Helices, strands and loops meet at this site on a bacterial transcriptional regulator of the BadM/Rrf2 family. Long, charged side chains sit beside glycines, an alanine and a few larger hydrophobic residues, so a binder has to accommodate charge in some places and fit against nearly bare backbone in others. The binder here is a nanobody, numbered sequentially along its chain rather than by an antibody scheme. All structures and binding outcomes below are computed predictions, and none is an experimental measurement.

Target sequence: MKINMETDYALRIMRCIAGRDSVTDAKTVSELVGVSLRFTLKILGKLTAGGVLLSHKGANGGYELSRPADRITMRQIIEIIDGPLVISRCLSENFVCRHENGTDSCDCFFNRVFDEINMTIAAKLDSVTIADAVIGRERAN

Starting nanobody: QVQLQESGGGLVQAGGSLRLSCAASGSTVSTNVVTWYRQAPGKQREWVATMEPNIPPQYASSVEGRFTLSRDNAKNTVYLQMNSLKPEDTAVYYCNLQEGPDNYWGQGTQVTVSS

This is the structural model for those sequences.
Amino acid sequence: MKINMETDYALRIMRCIAGRDSVTDAKTVSELVGVSLRFTLKILGKLTAGGVLLSHKGANGGYELSRPADRITMRQIIEIIDGPLVISRCLSENFVCRHENGTDSCDCFFNRVFDEINMTIAAKLDSVTIADAVIGRERAN
Amino acid sequence: QVQLQESGGGLVQAGGSLRLSCAASGSTVSTNVVTWYRQAPGKQREWVATMEPNIPPQYASSVEGRFTLSRDNAKNTVYLQMNSLKPEDTAVYYCNLQEGPDNYWGQGTQVTVSS
Repeated sequence: MKINMETDYALRIMRCIAGRDSVTDAKTVSELVGVSLRFTLKILGKLTAGGVLLSHKGANGGYELSRPADRITMRQIIEIIDGPLVISRCLSENFVCRHENGTDSCDCFFNRVFDEINMTIAAKLDSVTIADAVIGRERAN
Repeated sequence: QVQLQESGGGLVQAGGSLRLSCAASGSTVSTNVVTWYRQAPGKQREWVATMEPNIPPQYASSVEGRFTLSRDNAKNTVYLQMNSLKPEDTAVYYCNLQEGPDNYWGQGTQVTVSS
């Protein structure tokens, strides 16, 4: 499993916005996160469409969280950018496992292990909020 | 053009119930994010609850267990069932719909809970 650059920046953008008390324009986000304005706008658009940000138009416009930072998880942001967390092809499809017993189901031993790993990863990502990320950055200074 | 119409507010005694409605036109509630906010006089807008496609609704801790979101796709309407109302729930309730990069607001509906 590999977290792509867009997802990494999306997490940083969410932490940036969550750490501010007011609506923040895209240029300010771009400067604070160190990402080009064009790439920042692309990510802000996805996060807004994913429902974790509210956008405001006009001269005093920008972005703010749609809900409290402790109600926004790492999993939500990753899935907005990358789609559902699935580590094995068998977990995401009606894939036929053709090993020793020739069954039509995904009941094979390896698929069960991958499902358990996937659930563990999802549970961990669900347990980490954007509020935690803001606090964690302050402690690591 | 997207329009939202809130309704169902009113005056109710503490412990009572109300059901708010957010009827949408020009956009679809089943495929977009619909959020209820509320604002009491002299206070900042507060997040209440969010309904997203294909996942369970989320609620603010102050209302969890008392408020329930539901959706009627045929009527293109989201409902907020409010039970066990408290004077602290007194506010103007606003519906918000997010469609892509755009968001839309209704005019709000007043809820007043008397002791």

## Step 1: Q98S

Relative to the starting design, Q98S is predicted to favor complex formation. In CDR3, Gln98 hydrogen bonds to the backbone of target Thr48 and Leu53 and rests against Leu54. Serine gives this up and only grazes Thr48, Ala49 and Gly51. However, binder Tyr37 and Asn103 now settle against Leu54, and Asn103 gains a hydrogen bond to target Ser55, although binder Gln58 loses its bond to the Arg71 backbone. The shorter side chain probably lets its neighbors approach the target's strand. This design becomes the current lead.

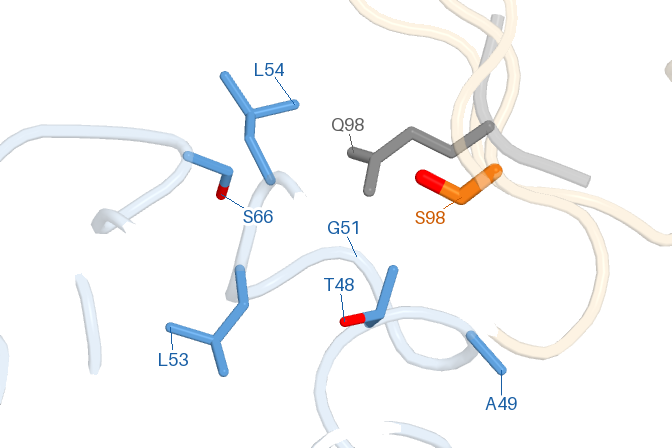
Q98S near target Thr48, Ala49, Gly51, Leu53 and Leu54, with the old side chain in gray, the new one in orange and target residues in blue. In every panel, a dashed line is a polar contact in that particular model; some don't hold up in repeat predictions, and the text doesn't count them.

## Step 2: T50I

Predicted affinity following T50I turns out lower than that of the current lead. Thr50, in CDR2, makes only light contact with target Arg67, and isoleucine adds little beyond a brush with Gly51. Meanwhile, Arg67 loses its salt bridge with binder Glu52 and its hydrogen bond with binder Gln58. The larger, nonpolar group may disturb the arginine without offering useful packing in return. Thr50 stays.

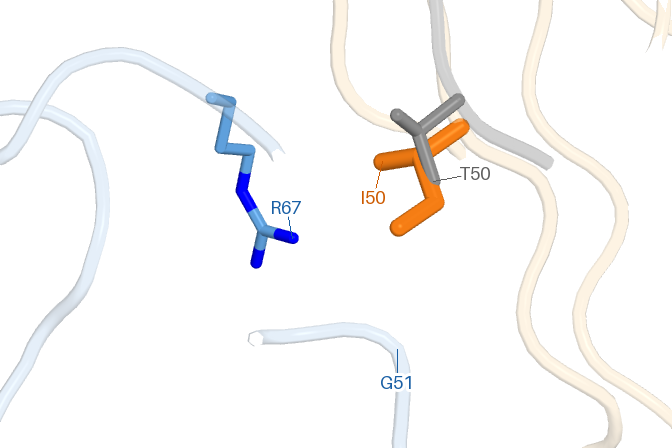
T50I beside target Gly51 and Arg67.

## Step 3: N96D

Once N96D is introduced, the modelled nanobody binds neither more tightly nor more weakly. Asparagine and aspartate at this CDR3 position both just skim target Leu54. They are similar in shape, and the new charge finds no partner on the target, which may explain the indifference. The current lead is unchanged.

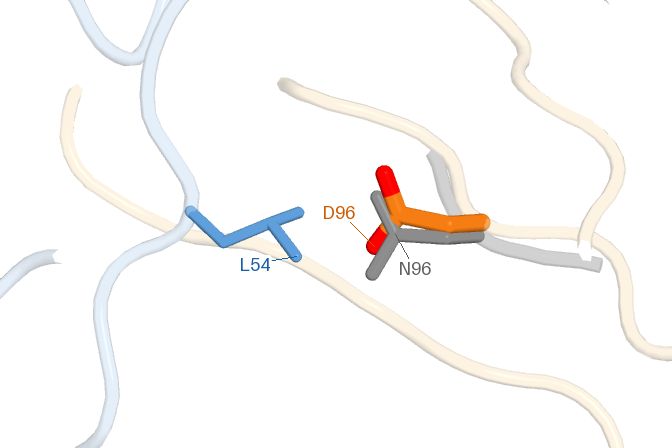
N96D next to target Leu54.

## Step 4: I55W+P101G

Relative to the current lead, I55W+P101G seems to favor the modelled complex. Ile55, in CDR2, has no stable contact with the target, whereas tryptophan reaches the helix carrying Gln76 and Glu79 and lies against both. Its broad ring suits the methylene stretches of these polar side chains.

In CDR3, Pro101 makes a backbone hydrogen bond to target Ser55, while glycine sits lightly against Gly45, Thr48, Ala49 and Ser55 and may let the loop bend more freely. Binder Gln58 also regains its bond to the Arg71 backbone. Neither mutation is tried alone, so the credit cannot be divided. Both are carried forward.

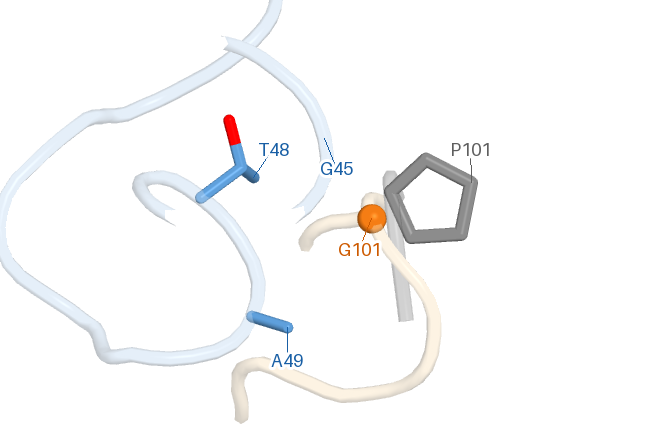
P101G near target Gly45, Thr48 and Ala49.

## Step 5: D102G

Computed affinity following D102G is essentially unchanged. Asp102, in CDR3, forms a salt bridge with target Lys57, and glycine trades it for slight contact with Thr48 and Ser55. The bridge apparently contributes little overall, as is common when water competes for both charges. The current lead keeps Asp102.

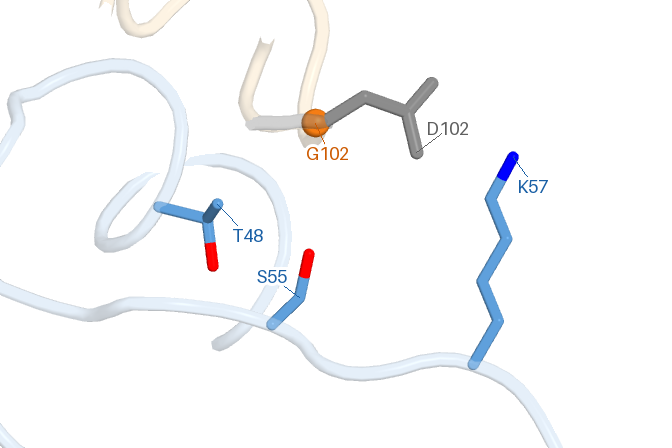
D102G with target Thr48, Ser55 and Lys57.

## Step 6: V33F

With V33F, the nanobody is predicted to become a much weaker binder. Val33, in CDR1, fits against target Gly51. Phenylalanine covers both Gly50 and Gly51, but binder Trp55 loses its packing against Gln76. These glycines present bare backbone, so a large ring here plausibly props the proteins apart and spoils the fit elsewhere. The mutation is dropped.

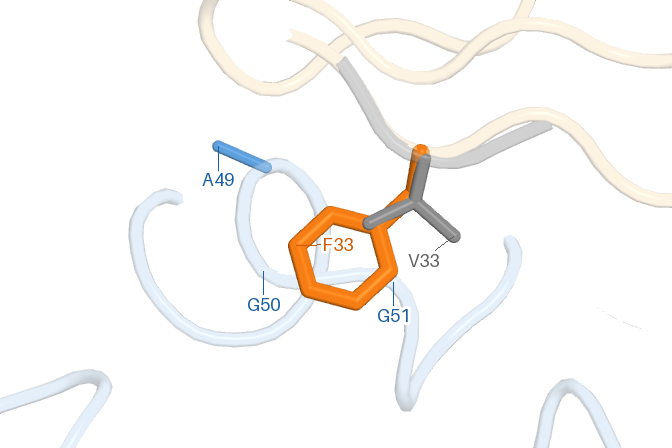
V33F facing target Ala49, Gly50 and Gly51.

## Step 7: G100F

Compared with the current lead, G100F appears to leave predicted complex formation unaffected. Gly100, in CDR3, only brushes target Ala49. Phenylalanine lies along the helix at Lys42, Gly45 and Lys46, where the glycine leaves room and the lysines offer hydrocarbon stems. Binder Gln58 loses its bond to the Arg71 backbone, however, which may offset the new packing. The mutation is not adopted at this step.

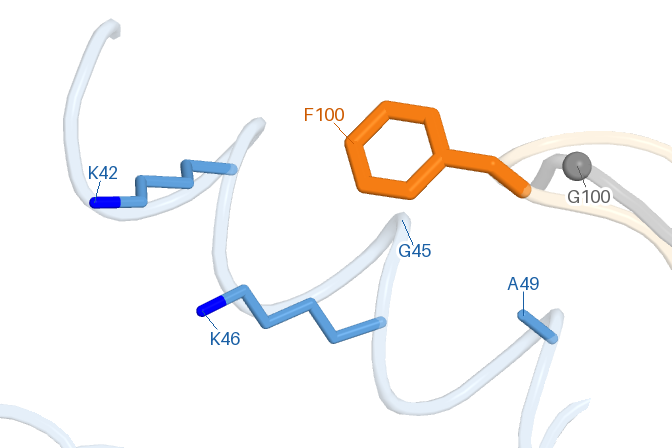
G100F with target Lys42, Gly45, Lys46 and Ala49.

## Step 8: Y59K

Affinity following Y59K comes out about the same in the prediction. This CDR2 residue hydrogen bonds to target Arg71 through its backbone, which lysine supplies just as tyrosine does. The current lead retains Tyr59.

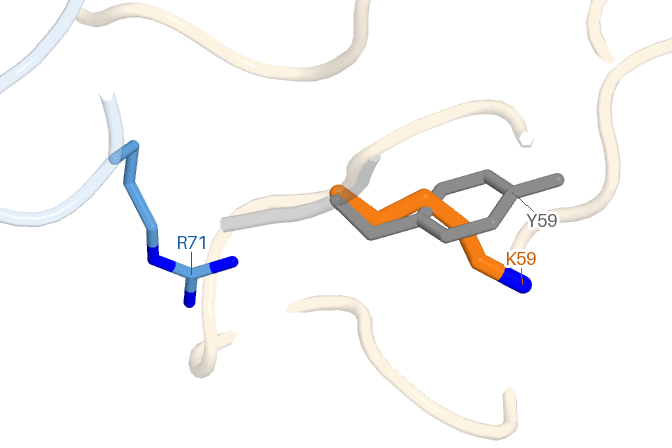
Y59K near target Arg71.

## Step 9: E52F+G100F

Once E52F+G100F is introduced, the nanobody becomes a tighter binder in the model. In CDR2, the salt bridge from Glu52 to target Arg67 gives way to a phenylalanine lying against that arginine, whose flat, charged end is a good partner for an aromatic ring. Phe100 again covers Lys42, Gly45 and Lys46. Elsewhere, binder Val33 extends its contact to Gly50, and Trp55 gains packing with Ile80 and a hydrogen bond to Glu79.

Since G100F alone makes no clear difference, the gain probably comes from E52F or from the rings acting together; E52F is not tried on its own. Both mutations enter the current lead.

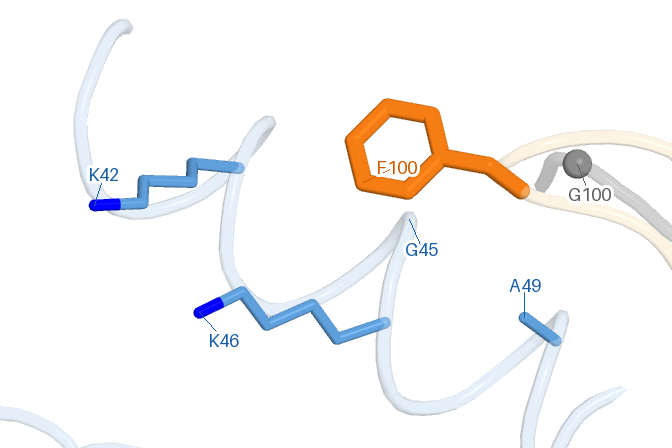
G100F, one of the paired mutations, with target Lys42, Gly45, Lys46 and Ala49.

## Step 10: D102S

Relative to the current lead, D102S seems neither to favor nor to disfavor the computed complex. Serine gives up the salt bridge to target Lys57, keeping only glancing contact with it and with Thr48 and Ser55. As with glycine here, the result suggests that the charge pair is dispensable. Asp102 remains.

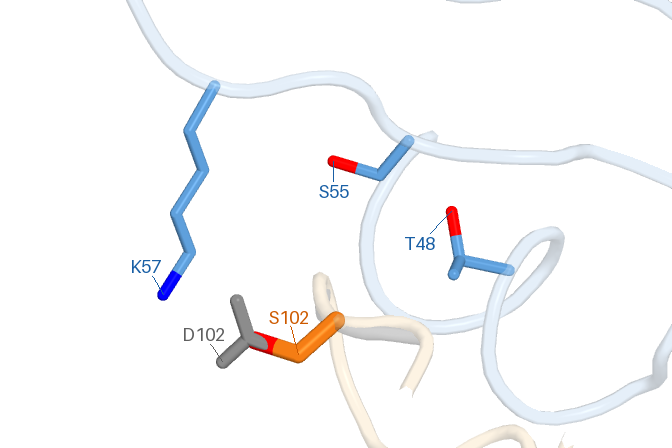
D102S with target Thr48, Ser55 and Lys57.

## Step 11: E99R

Predicted affinity following E99R holds steady. The mutation reverses a charge in CDR3, but glutamate and arginine make the same backbone-to-backbone hydrogen bond with target Ala49. The path of the loop seems to matter more here than its side chain. Glu99 is kept.

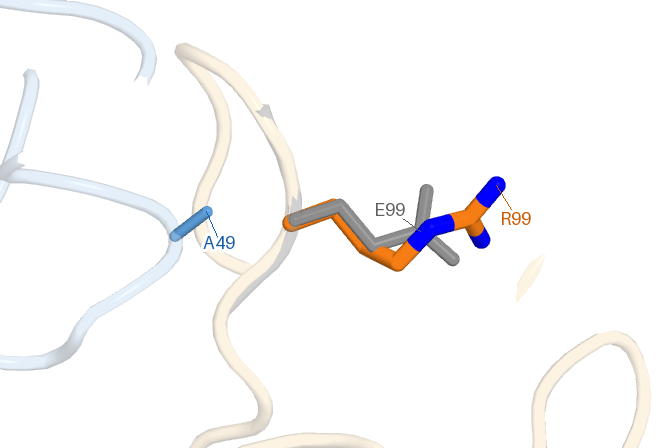
E99R beside target Ala49.

## Step 12: Y59P

Once Y59P is in place, the nanobody is expected to bind about as tightly as the current lead. The backbone hydrogen bond to target Arg71 survives. Proline has no amide hydrogen to donate, so the bond presumably uses the carbonyl oxygen of residue 59. The mutation is not carried forward.

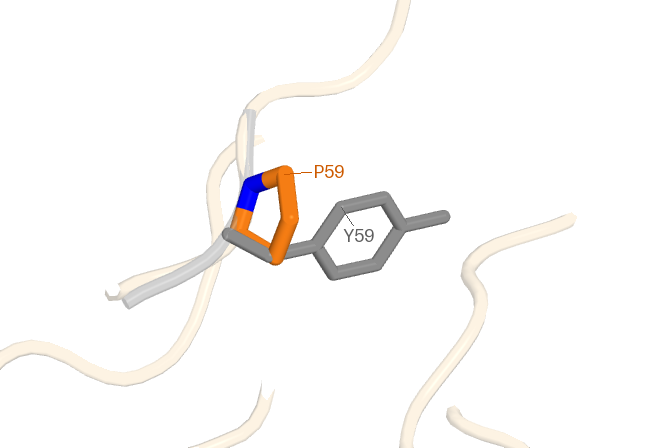
Y59P, with no target residue close enough to be drawn.

## Step 13: Q58E

Against the current lead, Q58E appears to leave modelled complex formation as it is. Gln58, in CDR2, hydrogen bonds to target Arg67, Gln76 and the backbone of Arg71. Glutamate forms a salt bridge with Arg67 and keeps the Gln76 bond, but loses the backbone bond, probably because it lacks glutamine's donor group. Gain and loss may roughly cancel, and Gln58 stays.

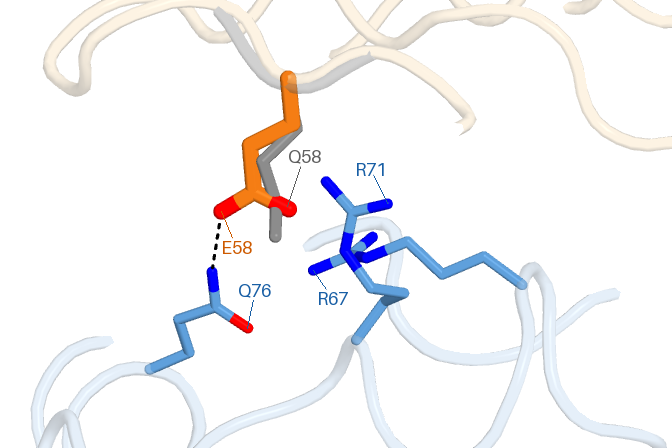
Q58E among target Arg67, Arg71 and Gln76.

## Step 14: Y59R

Computed affinity following Y59R shows no clear change. Like tyrosine, lysine and proline, arginine preserves the backbone hydrogen bond to target Arg71, so the side chain seems to have little role in binding. The current lead stands.

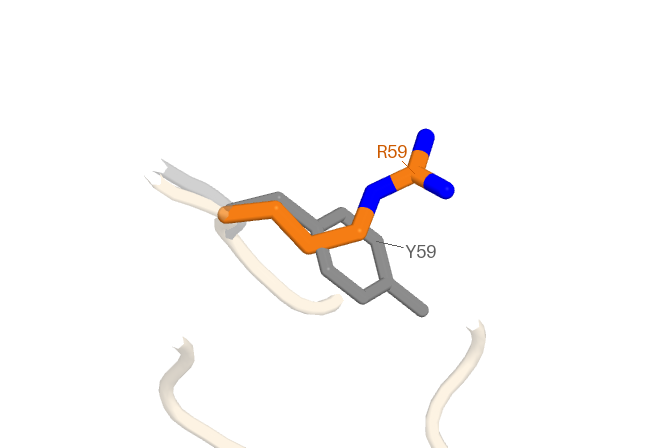
Y59R, shown without target residues because none lies near enough.

## Step 15: W55Y+F100L

With W55Y+F100L, the nanobody becomes a weaker binder in the prediction. Tyr55 still lies against target Gln76 and hydrogen bonds to Asp126, but lacks tryptophan's packing with Ile80 and its bond to Glu79. Leu100 rests on Ala49 instead of spanning Lys42, Gly45 and Lys46. The backbone bonds from binder Glu99 to target Ala49 and from binder Gly101 to target Ser55 also disappear, while binder Glu64 gains a salt bridge with Arg71.

The smaller side chains seem to cover both helices less well, though the loss cannot be assigned to either mutation alone. Neither is kept.

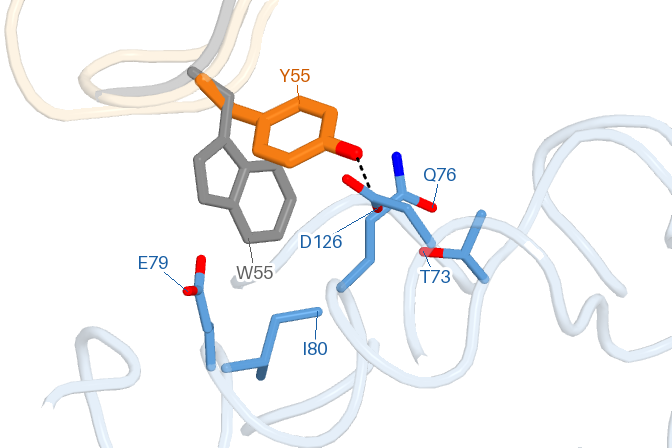
W55Y with target Thr73, Gln76, Glu79, Ile80 and Asp126.

## The resulting design

The best design is the one reached in step 9, carrying E52F+I55W+Q98S+G100F+P101G. It is predicted to bind far better than the starting nanobody, and its interface is modelled with confidence.

Final sequence: QVQLQESGGGLVQAGGSLRLSCAASGSTVSTNVVTWYRQAPGKQREWVATMFPNWPPQYASSVEGRFTLSRDNAKNTVYLQMNSLKPEDTAVYYCNLSEFGDNYWGQGTQVTVSS

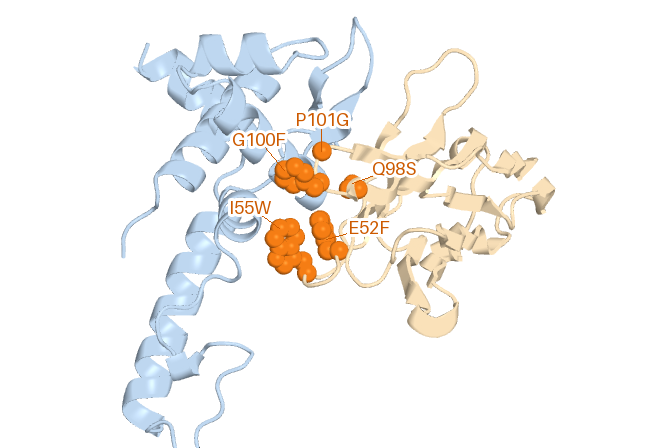
The whole final complex, with the target in pale blue, the binder in pale orange and the side chains that differ from the start as orange spheres.

## What this target wants

The predictions favor aromatic rings laid against the target's long polar side chains: binder Phe52 on Arg67, Trp55 on Gln76, Glu79 and Ile80, and Phe100 across Lys42, Gly45 and Lys46. Each enters as part of a pair, and Phe100 brings no gain alone, so they are best regarded as a set.

Small residues are favored where the chains come close. Binder Val33 fits over Gly50 and Gly51, Ser98 appears to leave room for Tyr37 and Asn103 around target Leu54, and Gly101 bonds through its backbone to target Gly45 and Ser55. Binder position 58 accepts glutamine or glutamate as a polar partner for Arg67 and Gln76. The framework also takes part, although it is never varied: Trp47 lies against Arg67, Pro68 and Arg71, Trp105 meets Leu54, and Arg45 pairs with target Glu64.

Binder positions 59 and 99 act through their backbone and tolerate very different side chains, while charge at 96 or 102 makes little predicted difference. The changes to avoid, according to the predictions, are a bulky ring at 33 above all, isoleucine at 50, and shrinking the side chains at 55 and 100 together.